# Mutating a minibinder against the E3 ubiquitin ligase NRDP1

Target, from Paramuricea clavata NRDP1 isoform X1: MASYDTGYEDELFQHPVGPSSHCGICYNVVKNPVMCRHNEHLFCRACITRHLMNSQTCPSCLEPLTIDTLSQPSRTVMNLLSELKIHCQFFNRGCEKFIELGNLGRHVADCGFAPAVCSNEGCRLEVNKQDLLHHETAVCELRRV

Starting 73-residue binder: MLEELKEELRREMRRLIAEHGGDIEKAAFLLTQIFHDMARRSSRHLSEEEQDELFFFHRDLHKEMKRIIAENQ

A model of the two together, with the target as the first chain:
């Protein structure tokens, strides 16, 4: 079974996030937001997609809803969500930045605290991406001299 | 009124665990329906702050219910 790409836990955000930015299924801050066509109830795309596999109704208002009838949030709603400040997923590895939610994907792709594995044969140590070259060339006991 | 609604949600959570503890997805769906119906019926009687408090109380109950059901399986 594929893992759900559920919303972001509230604890990751710099400031409290109001209920209007939360998914009506997972109750976390929405990820990849979509809306119910009828009453603009907000959901993570993954959460509502899984729900719609079993029920063709909005879980919040019970009106008919299908994947094809989901609507995109307005530009205003998307801008508000994108401006929320969130921790990088590598916070526990040392990335102490708060990133605008709209830029989180780009930041995570380039984050120096992302895990990286030494390429020297036999080593396989995991280090932060920003430290990888130094480890591979100067620190690793299995490096080529 | 807020406290009475919270007690109703807690009672419903316990009922869903007892009646649907073998089906975590169904229990989660039913609690969501109960909350949304409650929210619609009570919104004009609660301040915005009370509505926010009820939302987050329900969120915490929803997570607790799922944890309890998972532990019993």
């Amino acid at each position: 079974m594929a893992s759900y790409d559920t919303g972001y836990e509230d604890e990751l955000f710099q400031h409290p996030v109001g209920p209007s930015s939360h998914c009506g299924i997972c109750y976390n801050v929405v990820k990849n937001p979509v809306m119910c066509r009828h009453n603009e109830h907000l959901f993570c795309r993954a959460c509502i997609t899984r729900h719609l596999m079993n029920s063709q109704t909005c879980p919040s208002c019970l009106e008919p809803l299908t994947i094809d009838t989901l609507s995109q949030p307005s530009r205003t709603v998307m801008n508000l969500l994108s401006e929320l400040k969130i921790h990088c997923q590598f916070f526990n590895r040392g990335c102490e930045k708060f990133i605008e939610l709209g830029n989180l994907g780009r930041h995570v792709a380039d984050c120096g605290f992302a895990p990286a594995v030494c390429s020297n044969e036999g080593c396989r140590l995991e280090v932060n991406k920003q430290d990888l070259l130094h480890h591979e060339t100067a620190v690793c006991e299995l490096r080529r001299v | 009124m807020l406290e009475e609604l919270k007690e109703e949600l807690r009672r419903e959570m316990r009922r869903l665990i007892a009646e649907h503890g073998g089906d975590i997805e169904k229990a989660a769906f039913l609690l969501t329906q109960i909350f949304h119906d409650m929210a619609r019926r009570s919104s004009r009687h609660l301040s915005e702050e009370e509505q926010d408090e009820l939302f987050f109380f329900h969120r915490d109950l929803h997570k607790e219910m799922k944890r309890i059901i998972a532990e019993n399986q």

The site consists mostly of target loops, including the stretches from Val17 to Asn28 and Pro59 to Leu62, with helical residues Asp10, Arg50 and His51 at its margins. The binder faces it with its second and third helices. All structures and binding effects described here are computed, and none has been measured. Each trial mutates the best design so far, initially the starting design, and mutation labels always refer to the binder.

## 1. K63D

Binder Lys63, on helix 3, hydrogen bonds to target Asn28. With K63D, the predicted hold on the target is looser. No reliable pose emerges, but aspartate may be too short to reach Asn28, and it brings negative charge toward a region containing target Glu9 and Asp10.

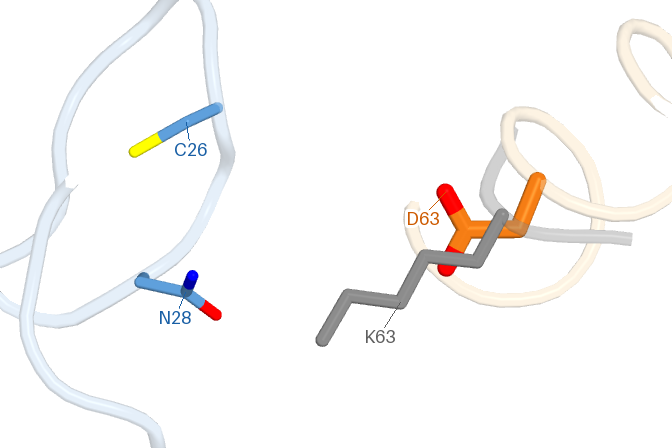
K63D near target Cys26 and Asn28, with the old side chain in gray, the new one in orange and target residues in blue. Dashes in these pictures mark polar contacts in a single prediction; some don't hold up in repeat predictions, and the text doesn't count them.

## 2. D52G/K63M

On helix 3, binder Asp52 rests against target Pro19, while Lys63 bonds to target Asn28. Predicted binding strength for D52G/K63M is lower than for the best design so far, and the new contacts are uncertain. Glycine removes a packing side chain and tends to destabilize helices, while methionine lacks lysine's charged hydrogen-bond donor. Either could be responsible.

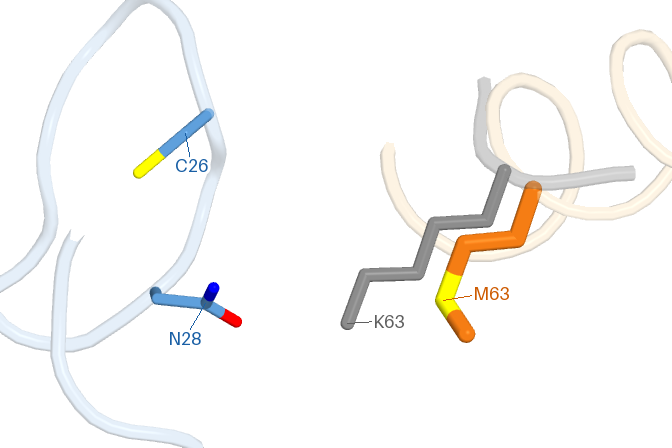
The K63M mutation beside target Cys26 and Asn28.

## 3. D52L

Here binder Asp52, the neighbor of target Pro19, changes alone. The binder bearing D52L underperforms the best design so far in the prediction, and its placement is unresolved. Leucine might seem a natural partner for a proline ring, so packing alone does not explain the result. A short polar side chain may suit this position better.

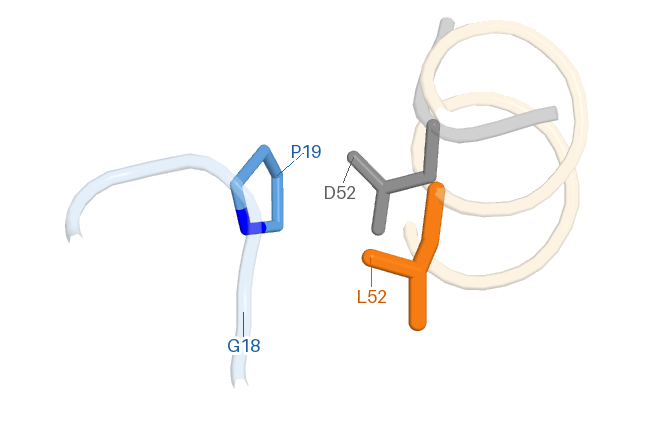
D52L shown with target Gly18 and Pro19.

## 4. F56R

Binder Phe56, on helix 3, lies against target Pro19 and His22. The binder with F56R is expected to bind less avidly than the best design so far. The model cannot place it with confidence. A flexible, charged arginine is probably a poor substitute for a flat aromatic face against these two rings.

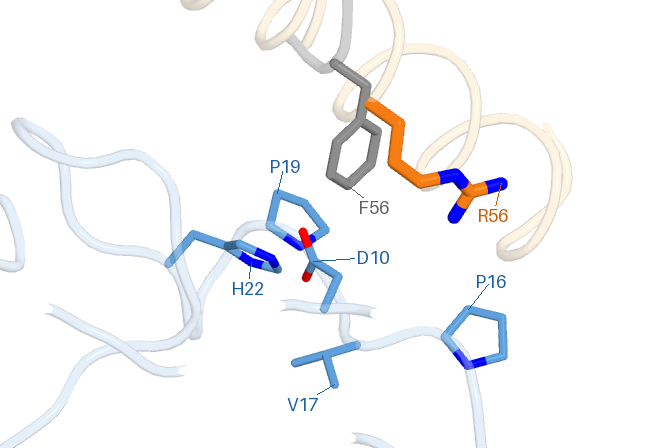
F56R among target Asp10, Val17, Pro19 and His22.

## 5. F55D/F56H

Both binder phenylalanines contact target Pro19 and His22, and Phe55 also reaches target Tyr27. The F55D/F56H variant is predicted to bind worse, with no dependable binding geometry. Replacing both rings with more polar groups plausibly erodes the hydrophobic patch on helix 3, although their separate effects are unknown.

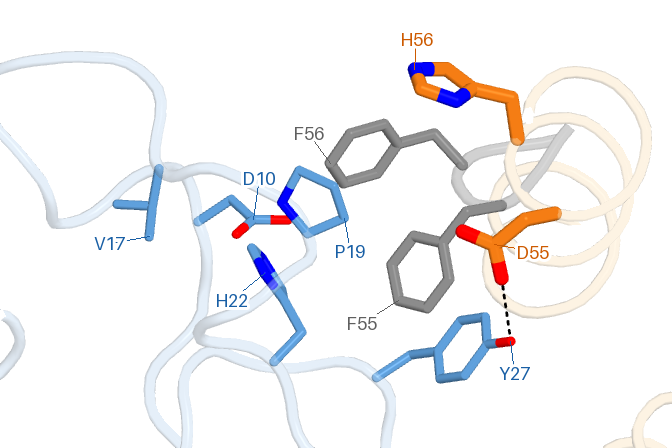
F55D/F56H facing target Pro19, His22 and Tyr27.

## 6. H36I/H62F

Binder His36, on helix 2, packs against target Ser60 and hydrogen bonds to it, while His62, on helix 3, contacts target Tyr27. H36I/H62F loosens the modelled hold on the target and leaves the pose in doubt. Both mutations remove hydrogen-bonding capacity, but this trial cannot assign the loss to either. The starting design remains the best so far.

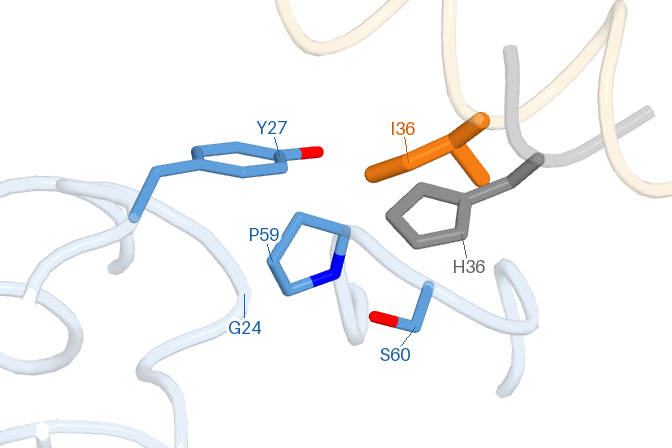
The H36I mutation near target Gly24, Tyr27, Pro59 and Ser60.

## 7. Q33R/H36I

Binder Gln33, on helix 2, hydrogen bonds to the backbone of target Pro59 and touches target Leu62. One turn along, His36 bonds to target Ser60. Computed binding strength for Q33R/H36I is higher than for the best design so far, and both mutations are carried forward.

Arg33 keeps the Leu62 contact and bonds to the backbones of both Pro59 and Ser60. Ile36 packs against Ser60 without a hydrogen bond. Arginine's long side chain and multiple donors seem suited to a loop's exposed carbonyls, though this trial does not separate the two mutations.

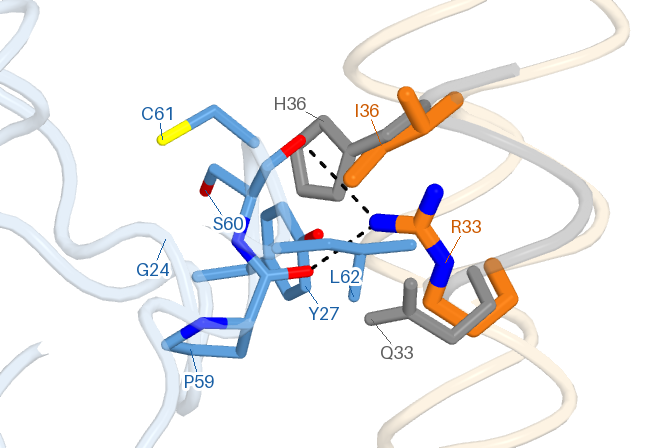
Q33R/H36I against target Pro59, Ser60, Cys61 and Leu62.

## 8. R40N/F55R

Binder Arg40, on helix 2, initially bonded to the backbone of target Ser60 but now has no steady contact. Phe55 still meets target Pro19, His22 and Tyr27. The binder bearing R40N/F55R is predicted to underperform the best design so far by a wide margin, and no convincing pose results. Losing the aromatic ring is a plausible cause, consistent with trial 5, but neither trial changes Phe55 alone.

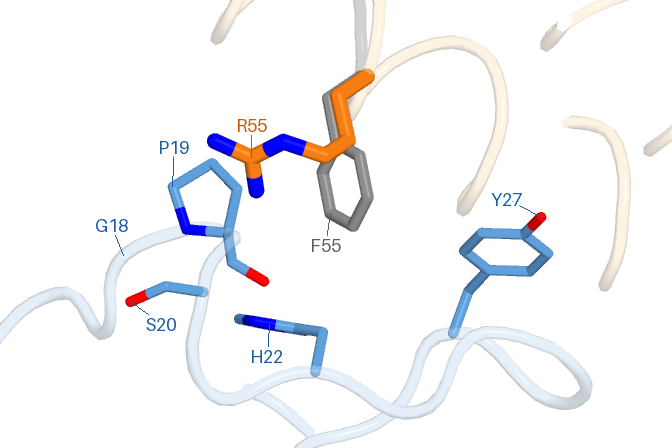
F55R laid onto the earlier design's pose, near target Pro19, His22 and Tyr27.

## 9. L31F

Binder Leu31 sits on helix 2 without a persistent target contact. With L31F, the binder is expected to bind far less avidly than the best design so far, and its position on the target becomes uncertain. Interface contacts offer no explanation. The larger ring might disturb packing among the binder's own helices.

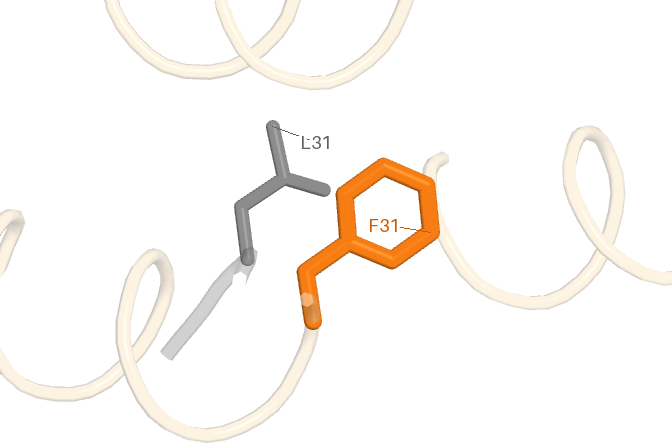
L31F, with no target residue close enough to be drawn.

## 10. E25I/T32I

On helix 2, binder Glu25 now only grazes target Arg50, and Thr32 lightly brushes target Gly24, Tyr27 and Pro59. The E25I/T32I variant is predicted to bind much worse, and its contacts cannot be assigned. Isoleucine can form neither the salt bridge to Arg50 nor the hydrogen bond to Tyr27 that these positions made in the starting design. It may also crowd position 32.

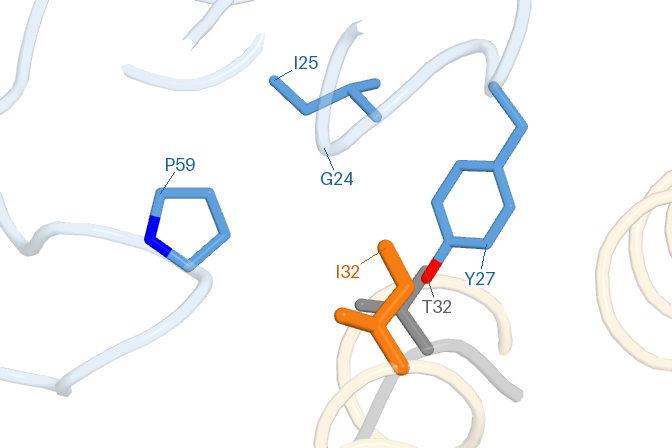
The T32I mutation among target Gly24, Ile25, Tyr27 and Pro59.

## 11. M1P

Binder Met1 lies in the loop at the chain's start and makes no lasting contact with the target. With M1P, the computed hold is much looser and the pose unreliable. The contacts do not account for so large an effect, which may reflect a fragile prediction more than a role for Met1.

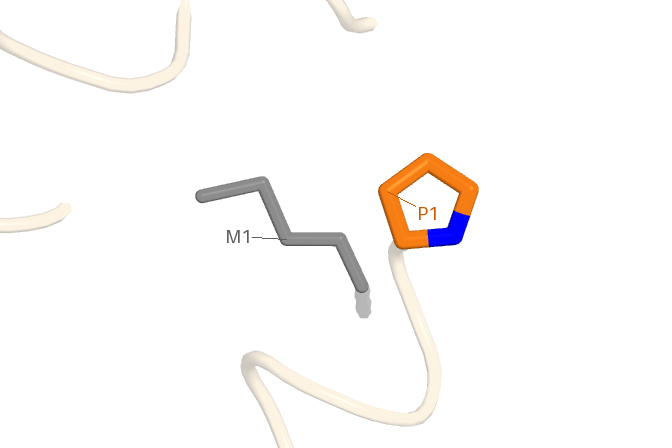
M1P, with no target residue near enough to appear.

## 12. R33K/R59H

Binder Arg33 bonds to the backbones of target Pro59 and Ser60 and touches Leu62. Binder Arg59, on helix 3, forms a salt bridge with target Asp10 and lies against Tyr27. Predicted binding strength for R33K/R59H is far lower than for the best design so far, with no trustworthy pose. Lysine keeps the charge but lacks arginine's spread of donors, while histidine is shorter and mostly neutral. Either change could matter.

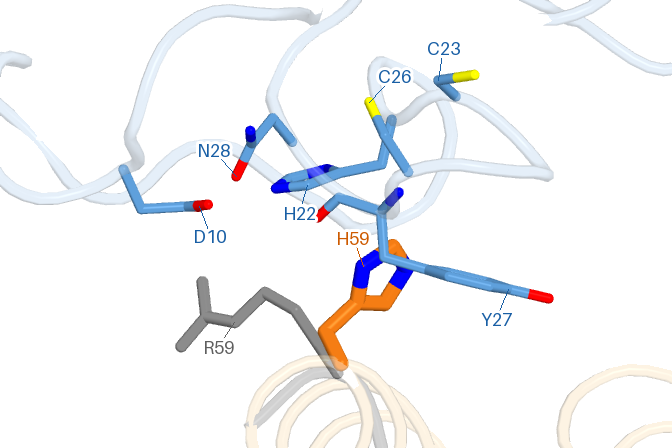
R59H laid onto the earlier design's pose, near target Asp10, His22, Tyr27 and Asn28.

## 13. R33Q

This mutation returns binder Arg33, which engages target Pro59, Ser60 and Leu62, to glutamine while keeping Ile36. In the prediction, the binder bearing R33Q falls far short of the best design so far and finds no settled placement. Ile36 alone therefore does not deliver the gain of trial 7. Arginine is needed in this background, probably because it spans two backbone sites.

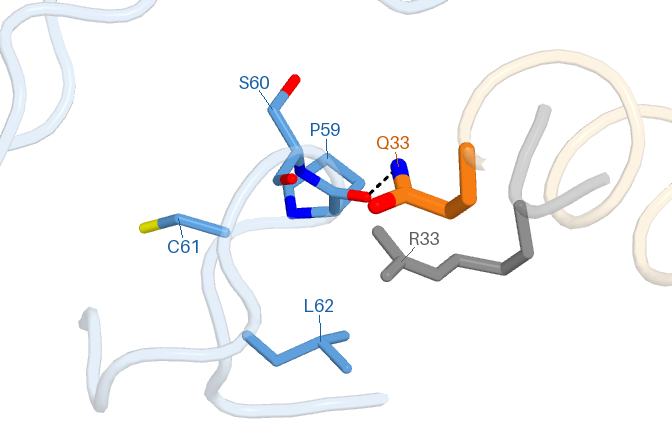
R33Q beside target Pro59, Ser60, Cys61 and Leu62.

## 14. R40Y/R59P

Binder Arg40 has no stable target partner, whereas Arg59 engages target Asp10 and Tyr27. The binder with R40Y/R59P is expected to bind far less avidly than the best design so far. Its interface is undetermined. Proline removes the charge needed for the salt bridge and could kink helix 3, although Tyr40 may also contribute.

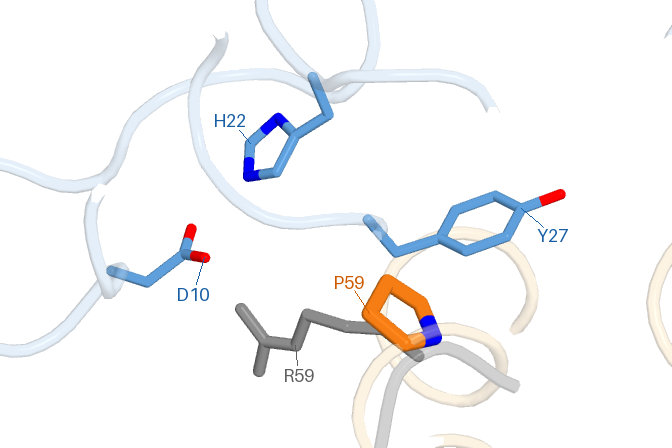
R59P laid onto the earlier design's pose, with target Asp10, His22 and Tyr27.

## 15. K66E

Binder Lys66, toward the end of helix 3, makes no consistent target contact. The K66E variant is predicted to bind much worse and cannot be positioned reliably. No lost contact explains this. As with K63D, added negative charge might be unfavorable near the target's acidic N-terminal region.

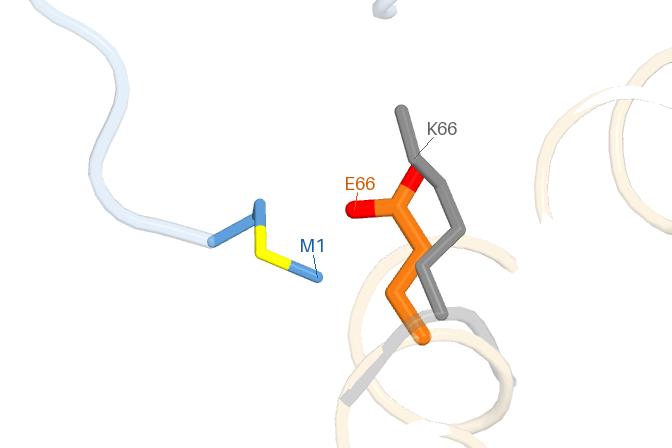
K66E laid onto the earlier design's pose, with target Met1.

## 16. I24V

Binder Ile24, early in helix 2, has no regular contact with the target. I24V makes the modelled hold much looser and leaves the binding mode unclear. Valine is only one carbon smaller, and the interface does not explain the loss. Altered packing within the binder is possible.

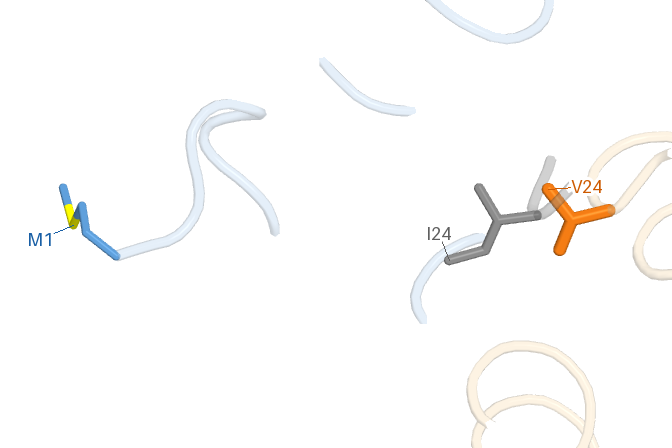
I24V shown with target Met1.

## 17. T32S

Binder Thr32 makes only glancing contact with target Gly24, Tyr27 and Pro59. Computed binding strength for T32S is far higher than for the best design so far, and the mutation is carried forward alongside Arg33 and Ile36.

Ser32 hydrogen bonds to Tyr27 and packs against it. Serine retains threonine's hydroxyl but drops its methyl group, which may let the helix settle closer to the target. A preference for a small hydroxyl-bearing residue also fits the result with isoleucine in trial 10.

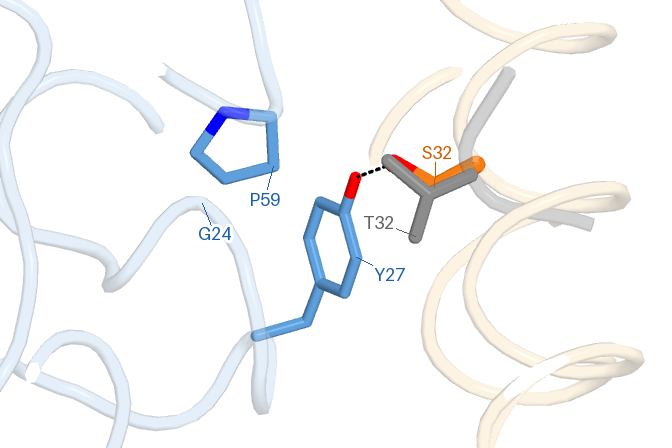
T32S among target Gly24, Tyr27 and Pro59.

## 18. H58F

Binder His58, on helix 3, packs against target Tyr27. The binder bearing H58F outperforms the best design so far in the prediction, and the mutation is kept.

Phe58 maintains the Tyr27 contact, and its less polar ring probably complements the tyrosine better. The gain comes despite two losses elsewhere: binder Phe29 leaves target His51, and binder His62 gives up a hydrogen bond to the backbone of target Ile25.

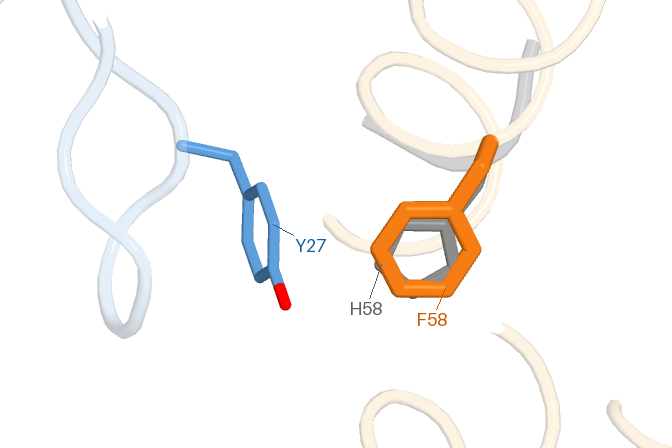
H58F next to target Tyr27.

## Final design and interface requirements

The best design overall carries T32S/Q33R/H36I/H58F. It is predicted to bind far better than the starting design, with a confidently modelled interface.

Final sequence: MLEELKEELRREMRRLIAEHGGDIEKAAFLLSRIFIDMARRSSRHLSEEEQDELFFFFRDLHKEMKRIIAENQ

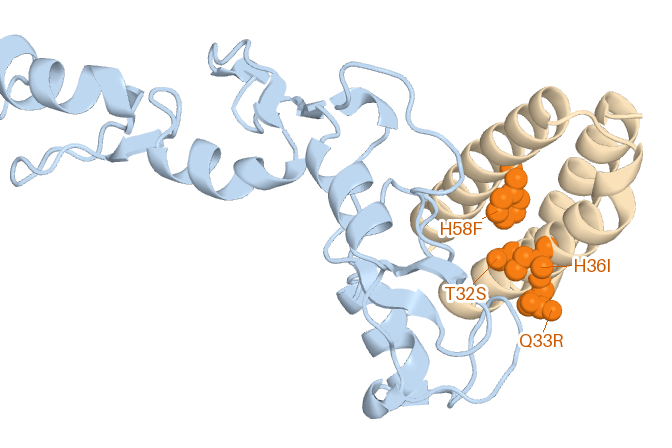
The final complex, with the target in pale blue, the binder in pale orange and side chains that differ from the start as orange spheres.

The predictions favor a binder that surrounds target Tyr27, using a small hydroxyl at position 32 and packing from Phe55, Phe58, Arg59 and His62. They also favor aromatic rings at binder positions 55 and 56 over target Pro19 and His22, with Asp52 alongside. On helix 2, binder Arg33 supplies donors for the backbone of target Pro59 and Ser60, flanked by Phe29 on Pro59 and Ile36 on Ser60. Any separate benefit of Ile36 is unestablished.

Complementary charges complete the modelled interface. Binder Arg59 pairs with target Asp10, binder Glu25 with target Arg50, and binder Lys63 with target Glu9 while also bonding to Asn28.

The predictions disfavor acidic residues at binder positions 63 and 66, leucine at 52, arginine at 56 and glutamine at 33 alongside Ile36. Paired mutations suggest, less firmly, avoiding bulk at 32, charge at 55 and loss of arginine at 59. Positions without steady target contacts also call for caution, since single changes at 1, 24 and 31 each sharply weaken predicted binding.